The target was a bacterial OB-fold domain-containing protein from Endozoicomonas, possibly a single domain of it.

Target sequence: MKGLFFSGLCLLSLPAFSENYFPLPSPVASSEAHDYKKQSIDQVIEKSDDEELVRLSGQIIKKLKCSTYLFRDKTGEIQIQIEDDDIPQKGLLFGSPTIIKGEVTKNPSKPIVVEAEKIRYIF

Starting nanobody sequence: QVQLVESGGGLVQPGGSLRLSCAASGFTFSSKAMSWVRQAPGEGFEWVSSISPGGETKDGDSAKGRFTTSRDDAKNTLYLQMSNLQPEDTGVYYCATSNEEEEPGSLDSWGQGTQVTVSS

The two are predicted to dock like this:
């Protein structure tokens, strides 16, 4: 389930073991560490596309509801979604300078969310 | 084996002061950033402050102006001087550090904590 080859298990419907693991097309696969574009919250809201990979720098302020948190930087606030498996056993650290790497989800009928994939505190 | 042991907590009246210590062992203390984190009853963890290997501090909003973080690398000890304590400062105070220097992502090693209670 680690990101790279298989999500979640379920399953997935198809027989498809499309997961026959070809080597990734590029050993610049380390580029996974460089796929995230640095953006401020207002830039994400104004011009990021759905499914775009972004790197935010700010603070986690509070939990809003299950798996959803408020994240703030100097330009605004945005909802981030953090799966329980990505939360340390001690829990999230509120108020700390934090980098979030994740994927933008834009749906016209809902608030914009960044689905967090990595969380890093800056000390 | 990393070990962090906090001490110095206790019961104080509002406006009072306490000095917390964290004795560290099992790693090169002088090369690691150290943090203070607290947890009030029934709440999540709140970052209080951090101090770099070079002694530069960063303070969370609750600590600015009232708490001073310092380190003594010769004694492998982290300190938190707290002043003008208020009931909202009540909680368990932990020292913590990360296991990874180049990819810090979480506070991986924590002490058991020391209780601070501010009550009149």

All structures and changes in binding were computed predictions, not laboratory measurements.

The first design made four mutations in the starting nanobody: S35T in CDR1, K58G in CDR2, and P104F and G105S in CDR3. S35 and K58 had grazed target F123, while P104 and G105 had brushed target R120 and Y121. Together, the mutations likely left complex formation about the same, and the starting nanobody remained the current lead. The modelled pose shifted, with F104 lying against target D86, E117 and I119, S105 forming a backbone hydrogen bond with target I119, and binder W47 reaching target G95. G58 had no lasting contact, and the new interactions apparently brought no net advantage.

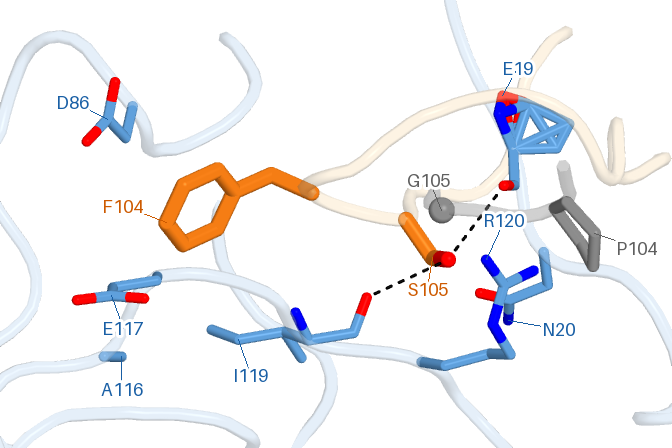
P104F and G105S near target D86, E117, I119 and R120, with the old binder laid onto the new pose, old side chains in gray, new ones in orange and target residues in blue. Throughout, dashed lines are the polar contacts of just the one model drawn; a bond that most other predictions lack is treated as absent in the text.

The next design combined T57A in CDR2 with E100K, P104G and G105A in CDR3. T57 and E100 had made no consistent contact, and the other two had only skimmed target R120 and Y121. The variant was predicted to keep roughly the affinity of the current lead and was set aside. A57, K100 and G104 did not engage the target, and A105 only brushed target I119, R120 and Y121, so the interface probably changed too little to matter.

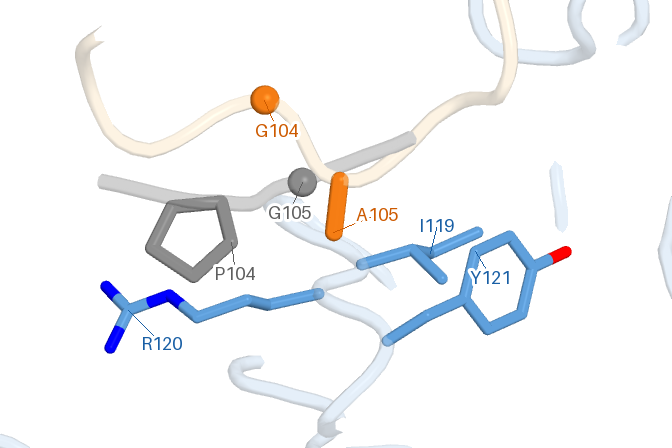
G105A and P104G beside target I119, R120 and Y121.

S50H and K58Y in CDR2 were then tried with P104G. S50 had rested against F123, the last residue of the target chain, while K58 and P104 had made only their glancing contacts. With these mutations, predicted binding weakened, and they were dropped. The nanobody could not be placed reliably on the target, so there were no contacts to show which mutation was responsible.

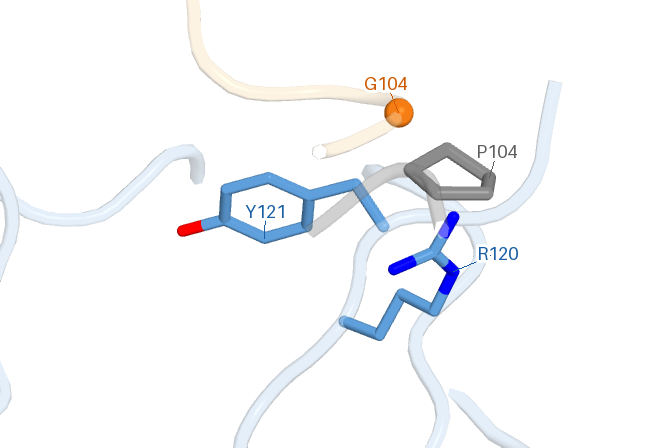
P104G beside target R120 and Y121.

L107F changed a single CDR3 residue, a leucine that had lain against target F123. The computed verdict was that it destabilized binding, and the leucine stayed. No dependable pose emerged. Phenylalanine is also hydrophobic, but its larger, rigid ring may have fitted poorly in the space beside the target's own ring.

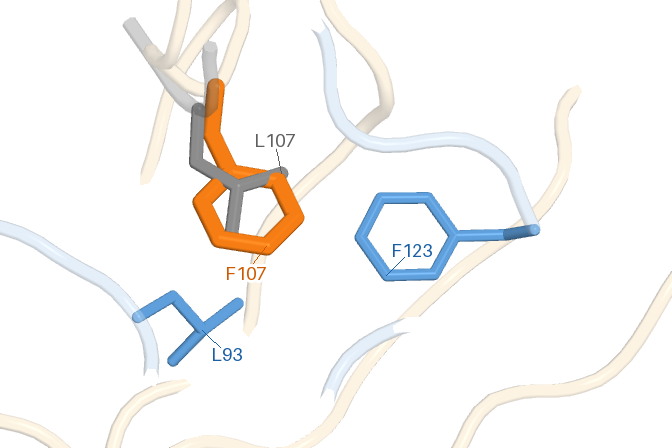
L107F with target L93 and F123.

L107I replaced the same leucine, next to target F123, with its isomer. Should this mutation be made, the prediction ran, recognition of the target would deteriorate sharply, so it was not kept. The pose was again uncertain. Isoleucine matches leucine in size but branches closer to the backbone, and together with the phenylalanine result this suggested that the position depended on shape as well as hydrophobicity.

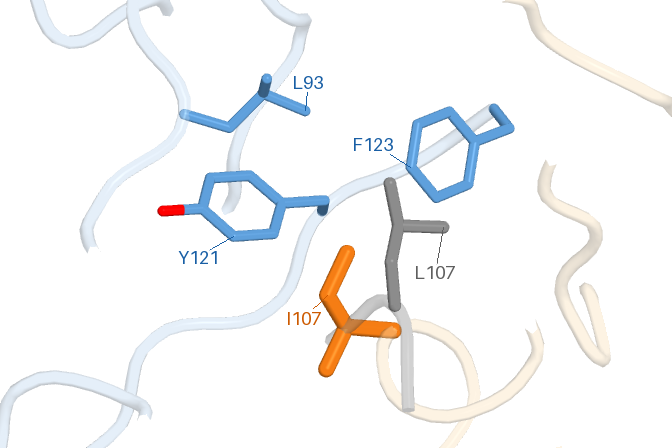
L107I with target L93, Y121 and F123.

Another design changed one residue in each CDR, through S35T, S50E and L107A. All three had bordered target F123, S35 loosely and the others closely. The combination likely disfavored complex formation by a wide margin and was discarded. It gave no trustworthy pose. Alanine would remove most of the leucine's hydrophobic surface, and glutamate would put a negative charge near an aromatic ring and the target's C-terminus. Either could have hurt, but their effects were not separated.

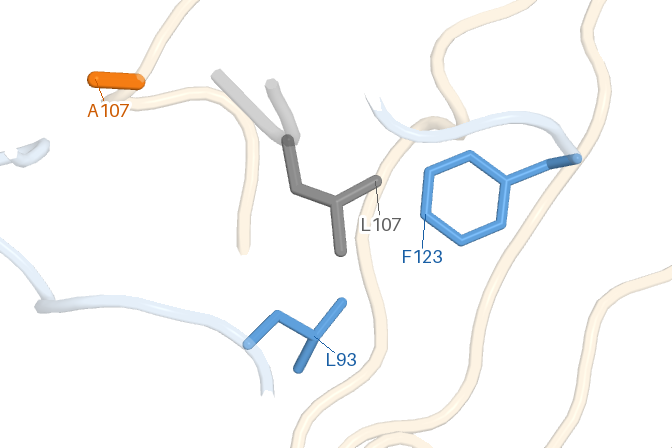
L107A near target L93 and F123, with the variant laid onto the earlier design's pose.

S98V altered a serine near the start of CDR3 that had made no regular contact with the target. The variant was predicted to gain affinity and became the current lead. V98 now sat against target F123. Replacing a small polar side chain with a compact hydrophobic one probably helped to enclose the ring alongside binder W47, S50 and L107.

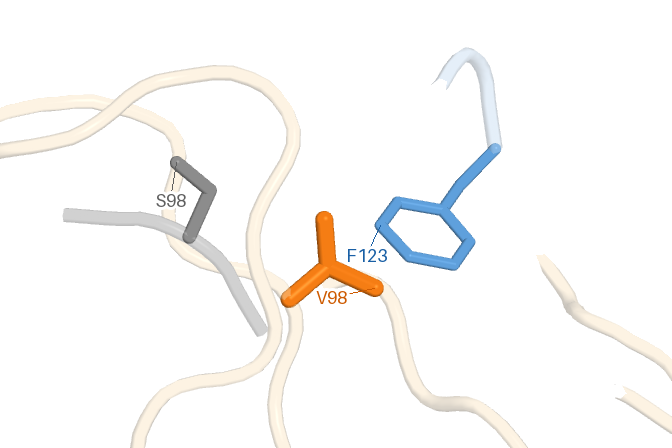
S98V beside target F123.

On that background, S50Y replaced the CDR2 serine that had been in contact with target F123. With S50Y, predicted binding improved, and the mutation was carried forward. Y50 met the same target residue, so the likely gain was a broader, aromatic surface against the phenylalanine. Size alone was therefore an unlikely explanation for the earlier setbacks involving histidine and glutamate here.

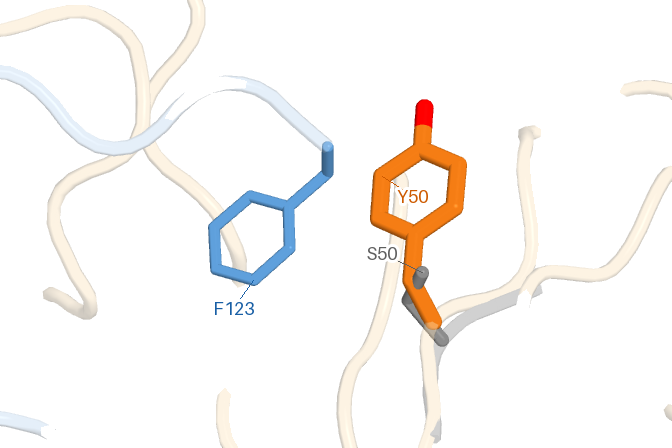
S50Y beside target F123.

E103D shortened an acidic CDR3 side chain that had no settled partner on the target. The mutation was computed to be neutral for binding, and the current lead stood. D103 found no partner either, and keeping the same charge at an unengaged position presumably changed little.

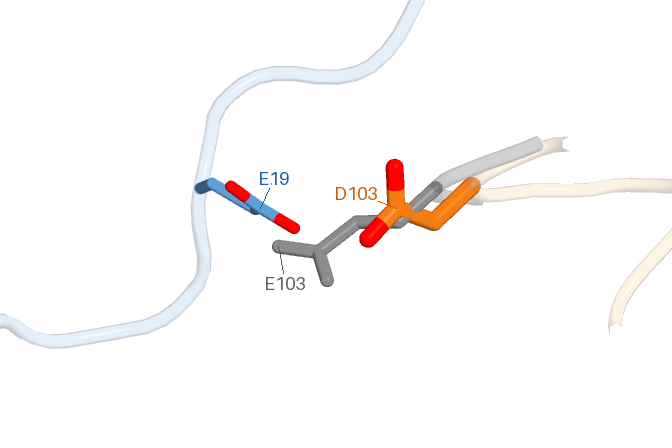
E103D with target E19.

Y50F, K58P and G105N came next. In the current lead, Y50 and K58 both lay against target F123, K58 also hydrogen-bonded to its backbone, and G105 lightly touched target Y121 and F123. Were all three made, recognition was expected to deteriorate greatly, and none was adopted. No reliable pose was available to explain the loss. Proline cannot supply the lysine's hydrogen bond and might have distorted the local backbone, but the missing tyrosine hydroxyl or the larger residue at 105 could also have contributed.

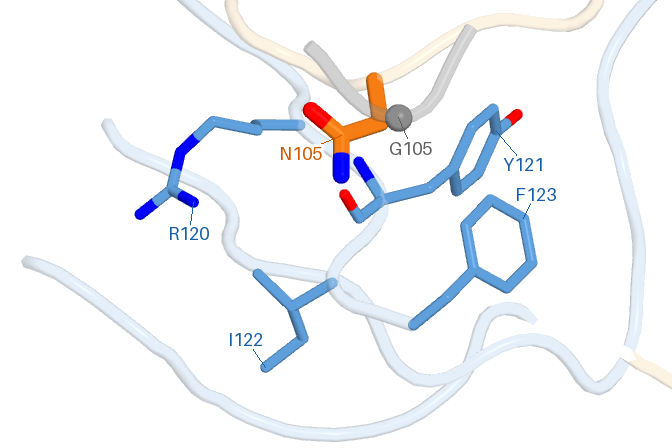
G105N near target R120, Y121, I122 and F123, with the variant laid onto the earlier design's pose.

K58Q changed only the lysine that had leaned on target F123 and hydrogen-bonded to its backbone. The mutation likely disfavored complex formation, so K58 was retained. Q58 still lay against the phenylalanine, but the hydrogen bond was gone. A polar partner for the end of the target chain seemed to be useful, and in this background nothing took the lysine's place.

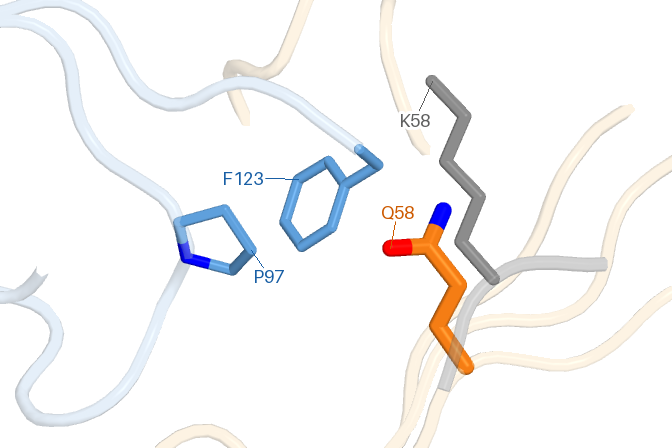
K58Q with target P97 and F123.

V98S restored the original serine in place of the valine that had been pressed against target F123. The variant was predicted to lose a great deal of affinity, and valine stayed. S98 made only marginal contact with the ring. This supported the inference that hydrophobic packing from position 98 mattered, whether binder position 50 held serine or tyrosine.

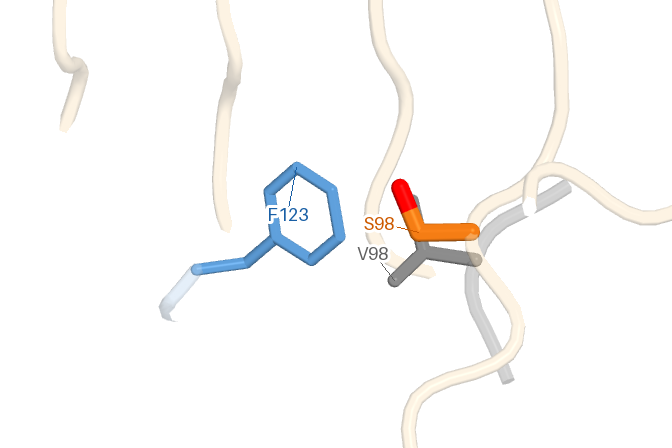
V98S beside target F123.

A further design brought together E103D, P104G and G105A in CDR3. E103 had been unengaged, P104 had grazed target R120 and Y121, and G105 had grazed target Y121 and F123. With the three mutations, modelled binding improved, and this design became the current lead. D103 formed salt bridges with target K118 and R120, while A105 made a backbone-to-backbone hydrogen bond with target Y121 and nestled against target F123. In the binder framework, F45 gained contact with target G91, and Y94 with target K90.

E103D had been neutral alone, and P104G and G105A had been part of a neutral design on the starting background. The benefit thus seemed to depend on context. Removing the proline may have let the loop settle along the target strand, bringing the aspartate within reach of its basic side chains.

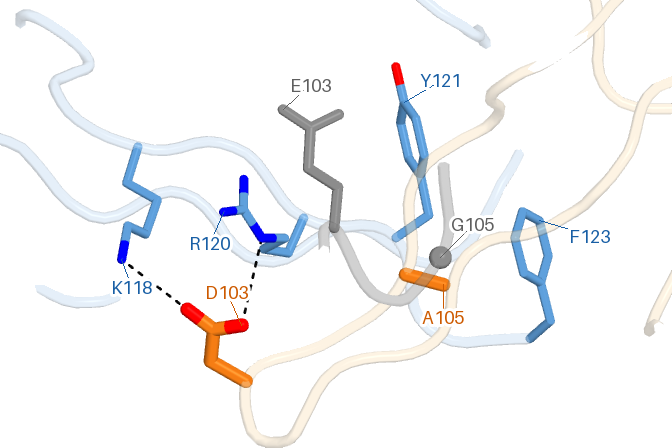
G105A and E103D with target K118, R120, Y121 and F123.

E100Y, E101D and E102K then replaced the adjoining run of CDR3 glutamates, none of which had held a steady contact. The set was computed to stabilize binding and was carried forward. Binder D101 lay against target R120 and took over its salt bridge from binder D103, which now paired with target K101 as well as K118. Y100 had no lasting contact, and binder K102 sat near the like charge of target K118, which would ordinarily be unfavorable. A better distribution of acidic groups over this basic patch was a plausible reason for the gain, although no mutation was tested alone.

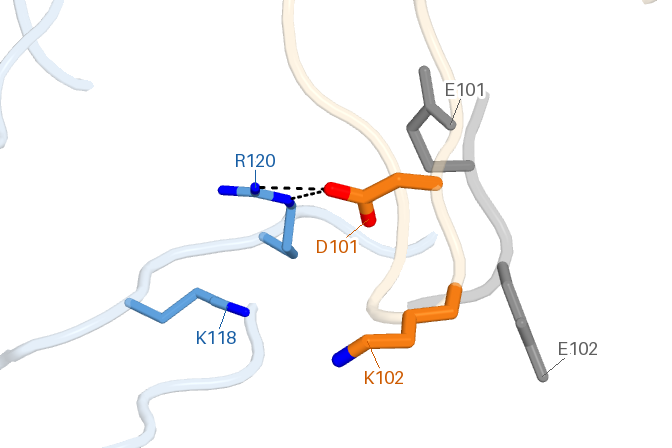
E101D and E102K with target K118 and R120.

V98L, D101S and L107I changed three engaged CDR3 residues. V98 had contacted target F123, D101 had paired with target R120, and L107 had spanned target L93 and F123. Should these mutations be made, recognition was predicted to deteriorate severely, so the current lead was unchanged. L98 still met target F123, but I107 retained only target L93. S101 scarcely reached target R120, and binder D103 lost its packing against target K118, although binder K102 also moved clear of that lysine. The lost salt bridge and reduced packing probably both mattered, and L107I had already been very costly alone.

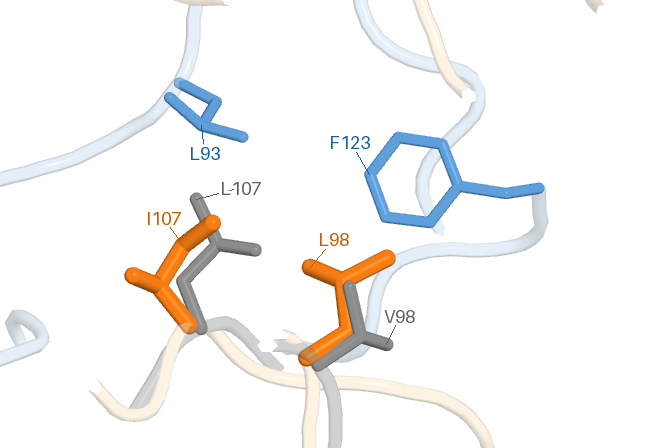
L107I and V98L with target L93 and F123.

K58R was tried with D103E, G104T and A105P. K58 had hydrogen-bonded to target F123, D103 had paired with target K101 and K118, G104 had brushed target R120 and Y121, and A105 had bonded to the backbone of target Y121. The combination likely disfavored complex formation and was not kept. R58 preserved the lysine's contacts, and T104 and P105 both met target R120. However, the salt bridges from binder positions 101 and 103 disappeared, as did the backbone bond at 105 and the contact of binder F45 with target G91. Proline has no amide hydrogen to donate, and it may have joined the other loop mutations in pulling CDR3 out of alignment with the target strand.

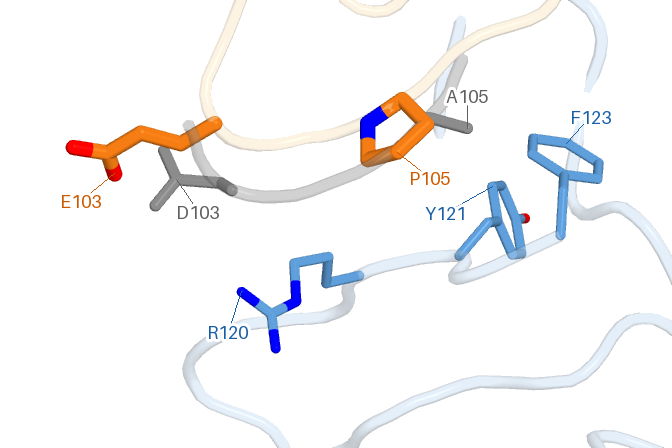
D103E and A105P near target R120, Y121 and F123, with the old binder laid onto the new pose.

Y50S, P53T and K58Q in CDR2 were combined with S106T in CDR3. Y50 and K58 had flanked target F123, with K58 bonded to its backbone; P53 had no regular contact, and S106 had just reached target Y121. The variant was predicted to gain affinity and became the current lead. S50 and Q58 both lay against target F123, T53 remained unengaged, and T106 rested on target R120. Binder Y100, though unchanged, now hydrogen-bonded to the backbone of target F123.

Single mutations had earlier favored tyrosine at 50 and lysine at 58, so this result did not show that either replacement helped in itself. The bond from Y100 may have made up for the one lost at 58, while T106 added packing.

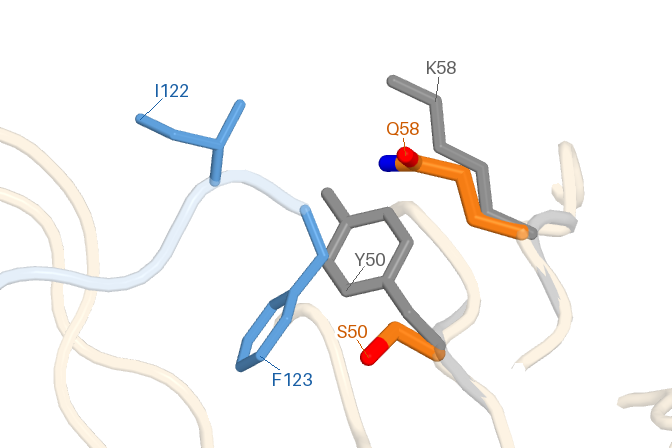
K58Q and Y50S near target I122 and F123, with the old binder laid onto the new pose.

D108N removed the charge from a CDR3 aspartate that had no consistent target contact. With D108N, predicted binding held about steady, and the mutation was not adopted. N108 was equally unengaged, which suggested that this charge contributed little to the interface.

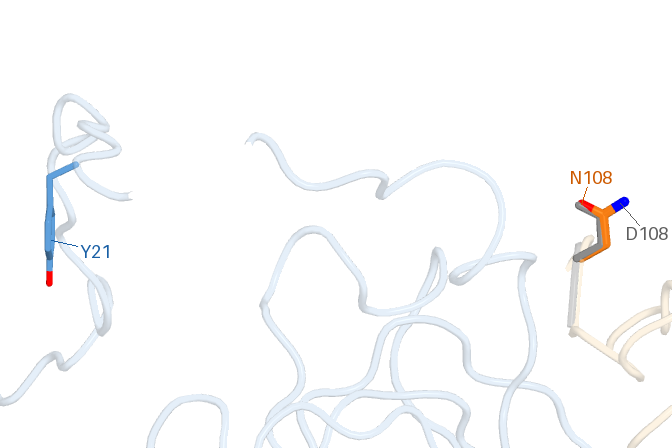
D108N with target Y21.

The best design overall was the one produced by Y50S, P53T, K58Q and S106T. It differed from the start by P53T, K58Q, S98V, E100Y, E101D, E102K, E103D, P104G, G105A and S106T, with position 50 back at serine. It was predicted to bind far better than the starting nanobody, and its interface was modelled with confidence.

Final nanobody sequence: QVQLVESGGGLVQPGGSLRLSCAASGFTFSSKAMSWVRQAPGEGFEWVSSISTGGETQDGDSAKGRFTTSRDDAKNTLYLQMSNLQPEDTGVYYCATVNYDKDGATLDSWGQGTQVTVSS

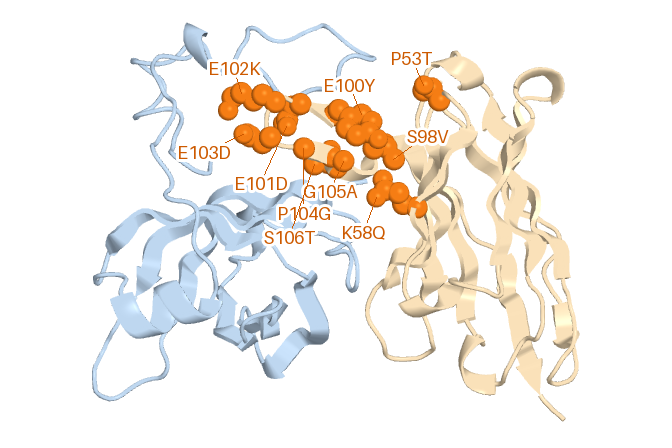
The whole final complex, with the target in pale blue, the binder in pale orange and the side chains that differ from the start as orange spheres.

Above all, the predictions favored a binder that enclosed target F123. Binder W47, V98 and L107 supplied hydrophobic surface there, and single mutations gave the clearest support for valine at 98 and leucine at 107. Position 50 accepted serine or tyrosine, and a hydrogen bond to the backbone of target F123 appeared useful, whether from binder K58 or Y100. Framework residues V37, F45, W47 and W110 held the target loop from K90 to P97, including backbone bonds to target F94, although they were never mutated.

Along the target strand from K118 to Y121, the predictions favored aspartates at binder positions 101 and 103, facing target R120, K118 and K101. These were accompanied by glycine at 104, a backbone-bonded alanine at 105 and threonine at 106, with all of the evidence in their favor coming from combined mutations. The predictions argued against serine at 98, phenylalanine or isoleucine at 107, and giving up the hydrogen bond at 58 without a substitute. More tentatively, they also disfavored histidine or glutamate at 50, proline at 58 or 105, and mutations that broke the CDR3 salt bridges.